Researcher: The target is a DUF4259 domain-containing protein from Dermacoccus: MNTQGVEVGGSGGTEEWGMQPAHPSFAAHFTDPMYNDPADEWAPFGSDEAADVLAEWEERRDALTSSTRLRDMYDSEKDWQESVSEIGTSPLDTDDEATWVVARAFTLLRLTGQIDDEGKAVALRGLDRLLQETDNAREYVQQKRDLESWRNPTE

The starting minibinder is: QEESRSEREERRARKRVRERRALMRAWAEVLRRNGNEELARRLEELIRRYLEVERRYDEALRHHHHGHDEEAEELYEQGRALFREAWELLKEAQ

In silico complex, binder last:
């Protein structure tokens, strides 16, 4: 049964709650209950897109390091550049690249406890689009506030 | 053989449906292990309803007609709503 050491940061088993344990620095800063909510579609890990992204990188967690940049979570430099250029270009009420960029950013933060400056800036642009789409939904207001105040831990 | 984009999206959706079912069952075990028998019974009823929604979803997907595509999407969202209810029961036990 088990016992996964990686579930230490979770409650009685993070896989029982839907997510592996967050990096301690993430958990210490991102304290709103929404950061562990698997069912609120506007929570950072509760949408279909975010659940897919988190699940993928949880399975590949050993490929992530404290130096991983947001762009490294894309299949290629071209895919990264296209994704960034497409934030906010879709009609409202349609899927936008902001959803995917923000999902990857919070996944990076959750699993590694850090994000590069460029990745943070791009994620904030994505959150601005999601705020526009949702008429400032509480979840995205809080995500933006928490990301704006985030500082990578000193080494 | 490469999957089309539509086939990939359907595969991911079906995976999410199955993972949510498994997670709800794990939550029910947690509730029972912690002595929350009434909440566990309520969650097990949500799981029963979820299984029926999943069965109908799979059926709708096999019929790939416009009306069935809309039915599949509606059933998918019903499953998400049941999953959200299950999560709220688990939070109540916290």
């Amino acid at each position: 049964m088990n016992t996964q050491g990686v579930e230490v940061g979770g409650s009685g088993g993070t896989e029982e709650w839907g997510m592996q344990p967050a990096h301690p620095s993430f958990a210490a800063h991102f304290t709103d209950p929404m950061y562990n909510d698997p069912a609120d579609e506007w929570a950072p890990f509760g949408s279909d897109e975010a659940a897919d992204v988190l699940a993928e990188w949880e399975e590949r967690r050993d490929a992530l390091t404290s130096s991983t940049r947001l762009r490294d979570m894309y299949d290629s430099e071209k895919d990264w550049q296209e994704s960034v250029s497409e934030i906010g270009t879709s009609p409202l009420d349609t899927d936008d690249e902001a959803t995917w960029v923000v999902a990857r950013a919070f996944t990076l933060l959750r699993l590694t406890g850090q994000i590069d400056d460029e990745g943070k800036a791009v994620a904030l642009r994505g959150l601005d689009r999601l705020l526009q789409e949702t008429d400032n939904a509480r979840e995205y207001v809080q995500q933006k506030r928490d990301l704006e105040s985030w500082r990578n831990p000193t080494e | 053989q490469e999957e089309s984009r539509s086939e990939r999206e359907e595969r991911r959706a079906r995976k999410r449906v199955r993972e949510r079912r498994a997670l709800m069952r794990a939550w029910a075990e947690v509730l029972r292990r912690n002595g929350n028998e009434e909440l566990a019974r309520r969650l097990e009823e949500l799981i029963r309803r979820y299984l029926e929604v999943e069965r109908r979803y799979d059926e709708a997907l096999r019929h790939h007609h416009h009306g069935h595509d809309e039915e599949a999407e509606e059933l998918y969202e019903q499953g998400r709503a049941l999953f959200r209810e299950a999560w709220e029961l688990l939070k109540e036990a916290q």

Where does it sit?

Modeller: Its first and third helices cover an acidic helix on the target, including D48, D52 and E59, and loops bearing W17, P38 and A39. All structures and outcomes here are computed, with nothing measured.

Researcher: Binder R20 forms a salt bridge with target D48, while A26 has no steady contact. How does R20A/A26I affect the bound state?

Modeller: It is predicted to be greatly destabilised, with no reliable pose. Losing the charge pair is a plausible cause, though the bulkier isoleucine could contribute.

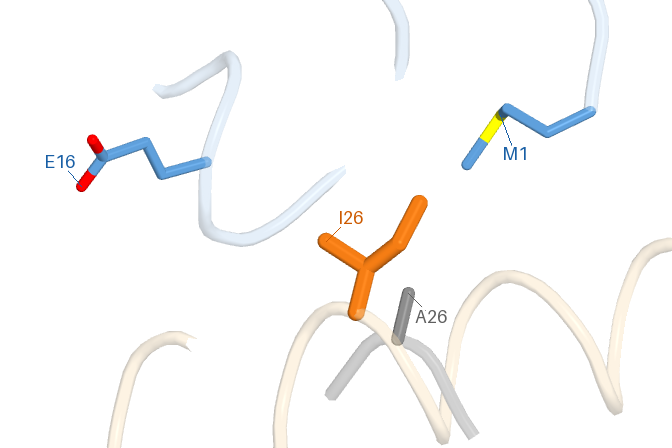
A26I near target M1 and E16, with the old side chain gray, the new one orange and target residues blue. In every panel, a dashed line is a polar contact in that particular model; the text counts only contacts that most of the models share.

Researcher: Binder Y76 packs against and hydrogen-bonds to target D48; A60, on the second helix, has no steady contact. Does A60V/Y76H hold on differently?

Modeller: Yes, it is predicted to hold better, and becomes the reference. H76 keeps the hydrogen bond, V60 stays clear, and binder R80 gains hydrogen bonds to the target backbone at A39 and G46. The smaller ring may let R80 settle, but neither edit is isolated.

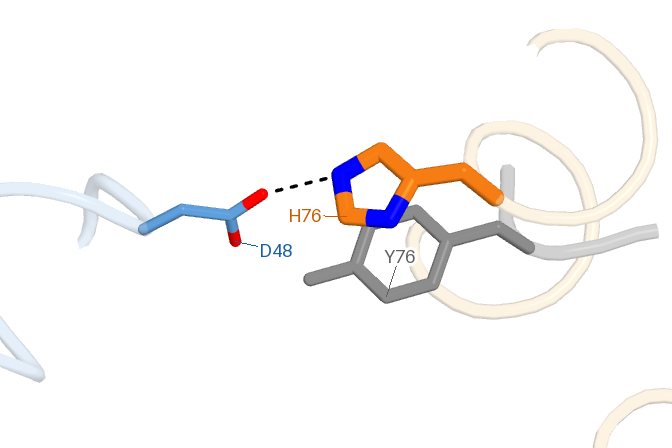
Y76H beside target D48.

Researcher: Binder R16 packs and forms salt bridges with target D48 and D52, while E19 grazes A55. Would R16D/E19R strengthen or weaken binding?

Modeller: It is predicted to weaken it. R19 packs against target A51, but D16 puts negative charge beside both aspartates. Repulsion probably explains the shifted pose, which loses the bond from binder H76 to target D48.

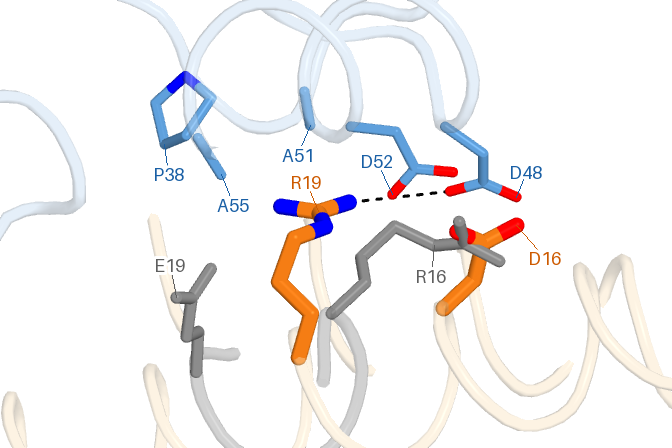
R16D/E19R with target P38, D48, A51, D52 and A55.

Researcher: Binder K15 pairs with target E59, and L23 rests on W17 and G18. Would ordering K15N/L23V give me a better binder?

Modeller: No, a much worse one is expected. The pose shifts, N15 loses steady contact and V23 meets target V6 instead. Either the lost charge or the shorter hydrophobic side chain could be responsible.

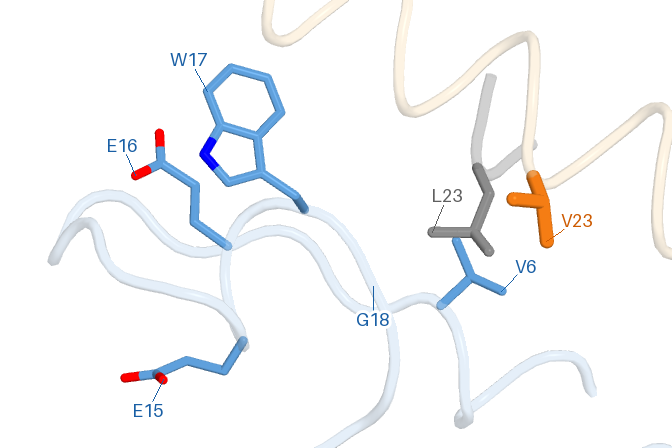
L23V with target V6, E15, E16, W17 and G18.

Researcher: Binder W87 packs against target W17, D37, P38 and A39 and hydrogen-bonds to D37; E19 brushes A55. What does E19D/W87M do to the bound state?

Modeller: It is predicted to be stabilised, making this mutant the reference. D19 has no steady contact, and M87 keeps W17, P38 and A39 while releasing D37. Binder R16 and L23 gain packing on target A51 and P38, respectively. Flexible methionine may allow a snugger fit, though E19D could also help.

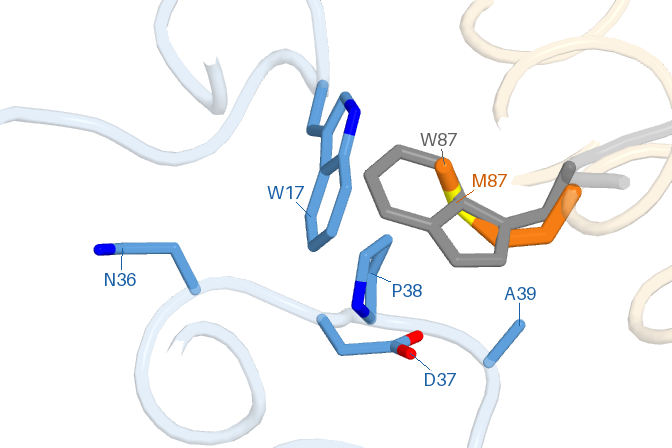
W87M with target W17 and N36 to A39.

Researcher: Binder R16 now touches target D48, A51 and D52, and M87 lies on W17, P38 and A39. Does R16W/M87W change the grip?

Modeller: Yes, the modelled grip loosens. W16 packs against the acidic helix and hydrogen-bonds to target D52, but cannot replace the salt bridges. W87 reaches target D37, the pose shifts, and binder L23 leaves G18 and P38. Both edits may contribute.

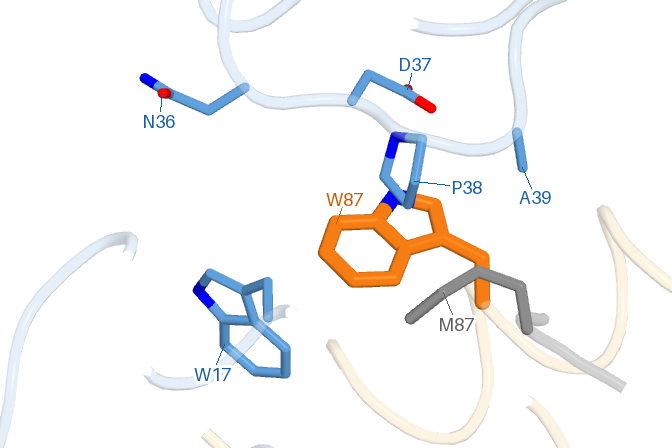
M87W with target W17 and N36 to A39.

Researcher: Binder V30 packs against target E16, and R16 bridges D48 and D52. Is R16W/V30I stronger or weaker?

Modeller: Far weaker, by prediction, and no dependable pose emerges. Adding a methyl group at position 30 is modest, so I suspect the loss of arginine's charge.

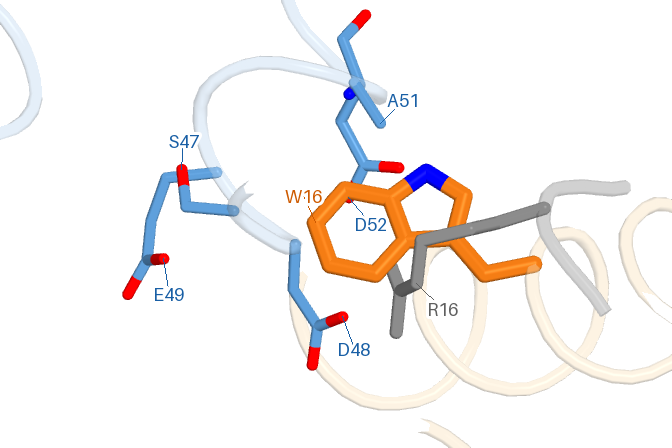
R16W laid onto the reference pose, with target S47, D48, E49, A51 and D52.

Researcher: Binder E92 has no steady contact, unlike R16 on the target's aspartates. Is R16W/E92A worth ordering?

Modeller: It is expected to bind much worse, again without a settled pose. Since E92 lies outside the interface, R16W is the likelier cause.

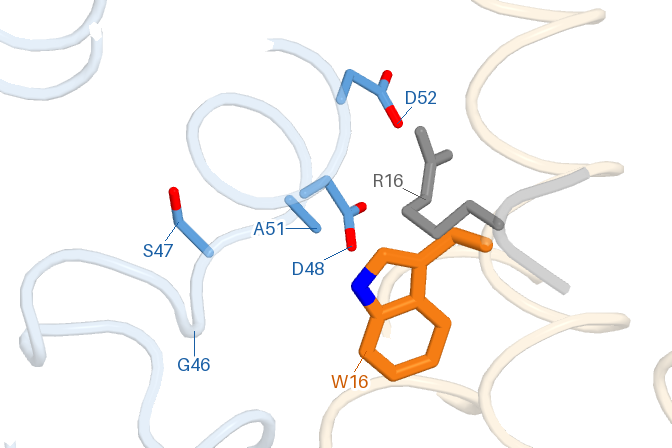
R16W laid onto the reference pose, with target G46, S47, D48, A51 and D52.

Researcher: Binder E9 has no steady partner, while M87 covers target W17, P38 and A39. How does E9K/M87W affect the bound state?

Modeller: The prediction is strong destabilisation. K9 only grazes target D95, and W87 regains its hydrogen bond to D37. However, binder R16, L23 and V30 lose packing on target A51, P38 and E16, respectively. The rigid ring may gain locally at the expense of the first helix's fit.

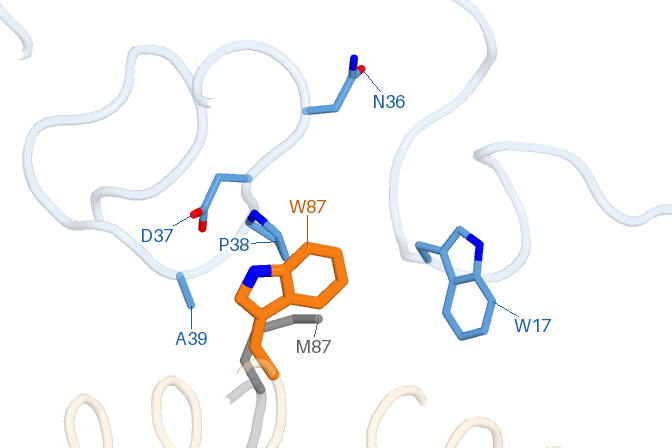
M87W with target W17 and N36 to A39.

Researcher: Binder K15 now only brushes target A55 and E59, and E9 lacks a partner. Does E9K/K15R hold on differently?

Modeller: Not really; the predicted hold is about the same. R15 packs against target A55 and pairs with E59, while binder R16 and R80 lose some packing, perhaps offsetting that. K9 stays clear and seems tolerated, which points to M87W in the previous mutant.

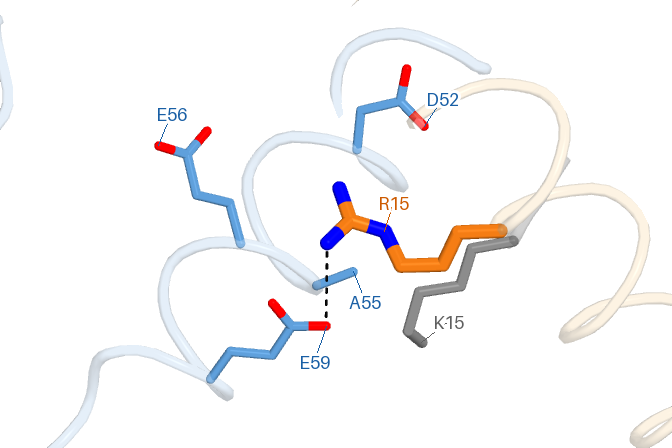
K15R with target D52, A55, E56 and E59.

Researcher: Binder E85 makes no steady contact, whereas R16 pairs with target D48 and D52. Would R16W/E85Q strengthen or weaken binding?

Modeller: It is predicted to weaken it greatly, leaving no convincing pose. E85Q is mild, so the missing salt bridges again look responsible.

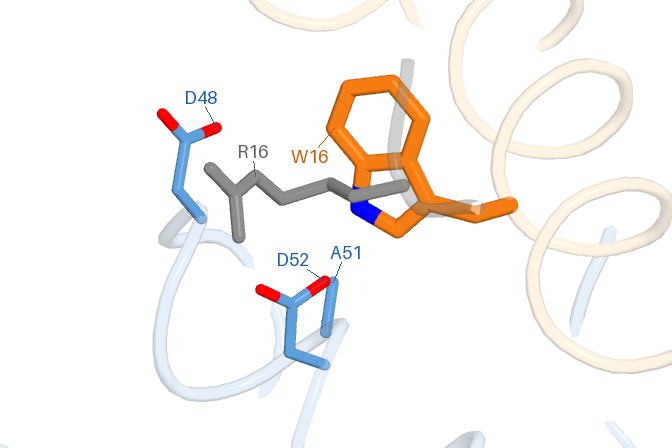
R16W with target D48, A51 and D52.

Researcher: Binder N34 skims target E16, and M87 sits against W17, P38 and A39. Would N34R/M87W be a better order?

Modeller: No, it is computed to be far worse. R34 pairs with target E16 and W87 hydrogen-bonds to D37, but the pose shifts, separating binder L23 from P38 and binder K91 from D37. The new bonds apparently cannot repay the disturbed fit.

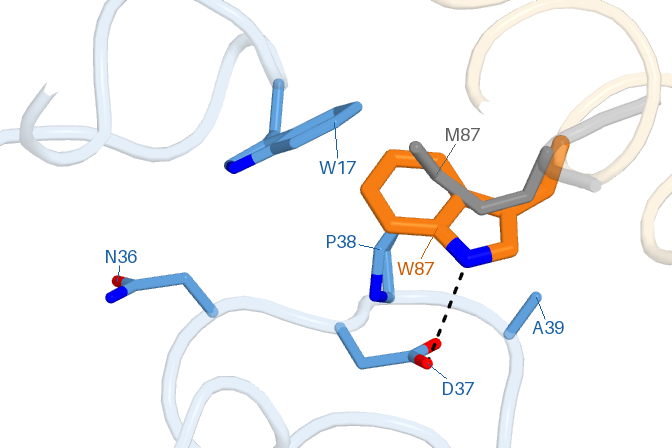
M87W with target W17 and N36 to A39.

Researcher: What about the bound state with E9K/R16W, changing the binder's partnerless E9 and the arginine spanning target D48 and D52?

Modeller: It is predicted to be heavily destabilised, with no trustworthy pose. Positive charge added at position 9 apparently cannot substitute for a charge placed right beside those aspartates.

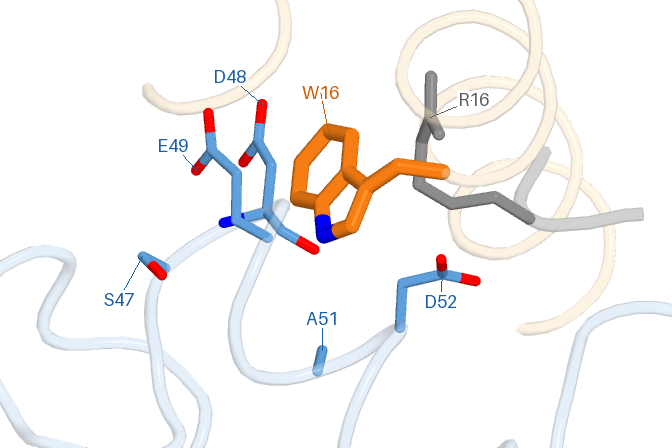
R16W with target S47, D48, E49, A51 and D52.

Researcher: Binder K91 packs against target W17 and pairs with D37, near M87 on W17, P38 and A39. Does M87W/K91N alter the hold?

Modeller: Yes, it is predicted to lose hold. The pose shifts and W87 hydrogen-bonds to target D37, but neither new residue packs against W17. Uncovering that ring and losing the lysine's salt bridge could both matter.

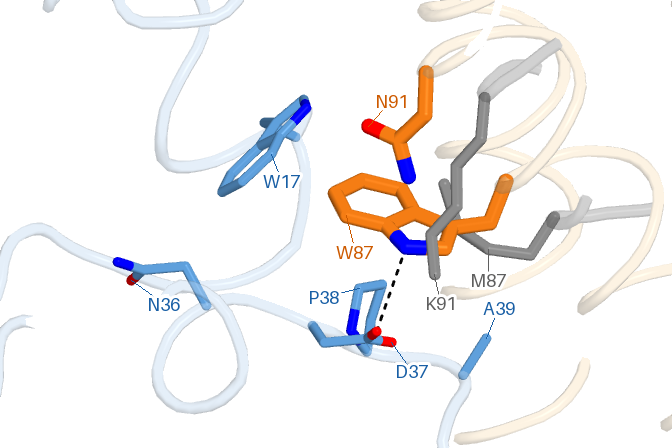
M87W/K91N with target W17 and N36 to A39.

Researcher: Binder R12 packs against target D52 and E56, pairing with the latter, and R84 pairs with E41. Does R12Q/R84I strengthen or weaken binding?

Modeller: Neither; predicted binding stays about the same. Q12 still touches target D52 and I84 grazes A39, but both salt bridges disappear. They may be peripheral pairs that water readily replaces.

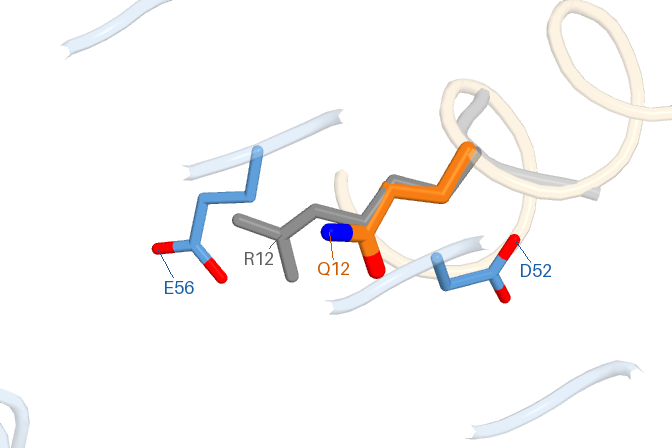
R12Q with target D52 and E56.

Researcher: Which design comes out best?

Modeller: The one carrying E19D/A60V/Y76H/W87M, predicted to bind far better than the start, with a confidently modelled interface: QEESRSEREERRARKRVRDRRALMRAWAEVLRRNGNEELARRLEELIRRYLEVERRYDEVLRHHHHGHDEEAEELHEQGRALFREAMELLKEAQ

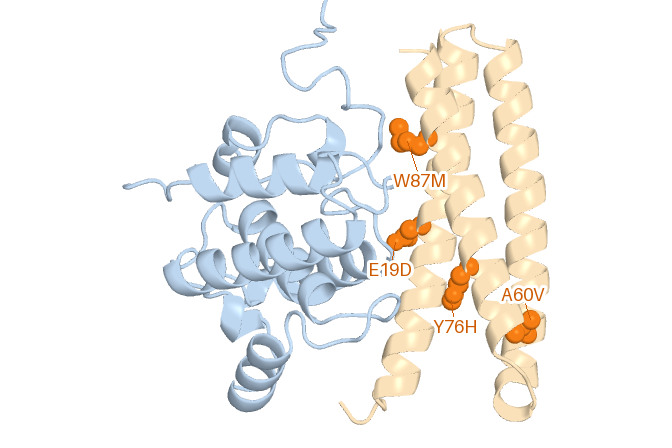
The final complex, with the target pale blue, the binder pale orange and changed side chains as orange spheres.

Researcher: So what does this target want?

Modeller: The predictions favor positive charge placed directly against target D48 and D52. Binder R16 has the strongest support, since every mutant replacing it with aspartate or tryptophan fares worse. R20 and R80 also pair with target D48, while binder R12 and R84 look more dispensable.

Against the target's W17, P38 and A39, they favor close hydrophobic packing, shared among binder L23, W27, F83, M87 and L90, with K91 covering W17 and pairing with D37. They lean towards methionine at binder position 87 and histidine at 76, although each arrives with a second edit.

They disfavor acidic or bulky neutral residues at binder position 16, a return to tryptophan at 87, and added contacts that pull the rest of the interface out of place.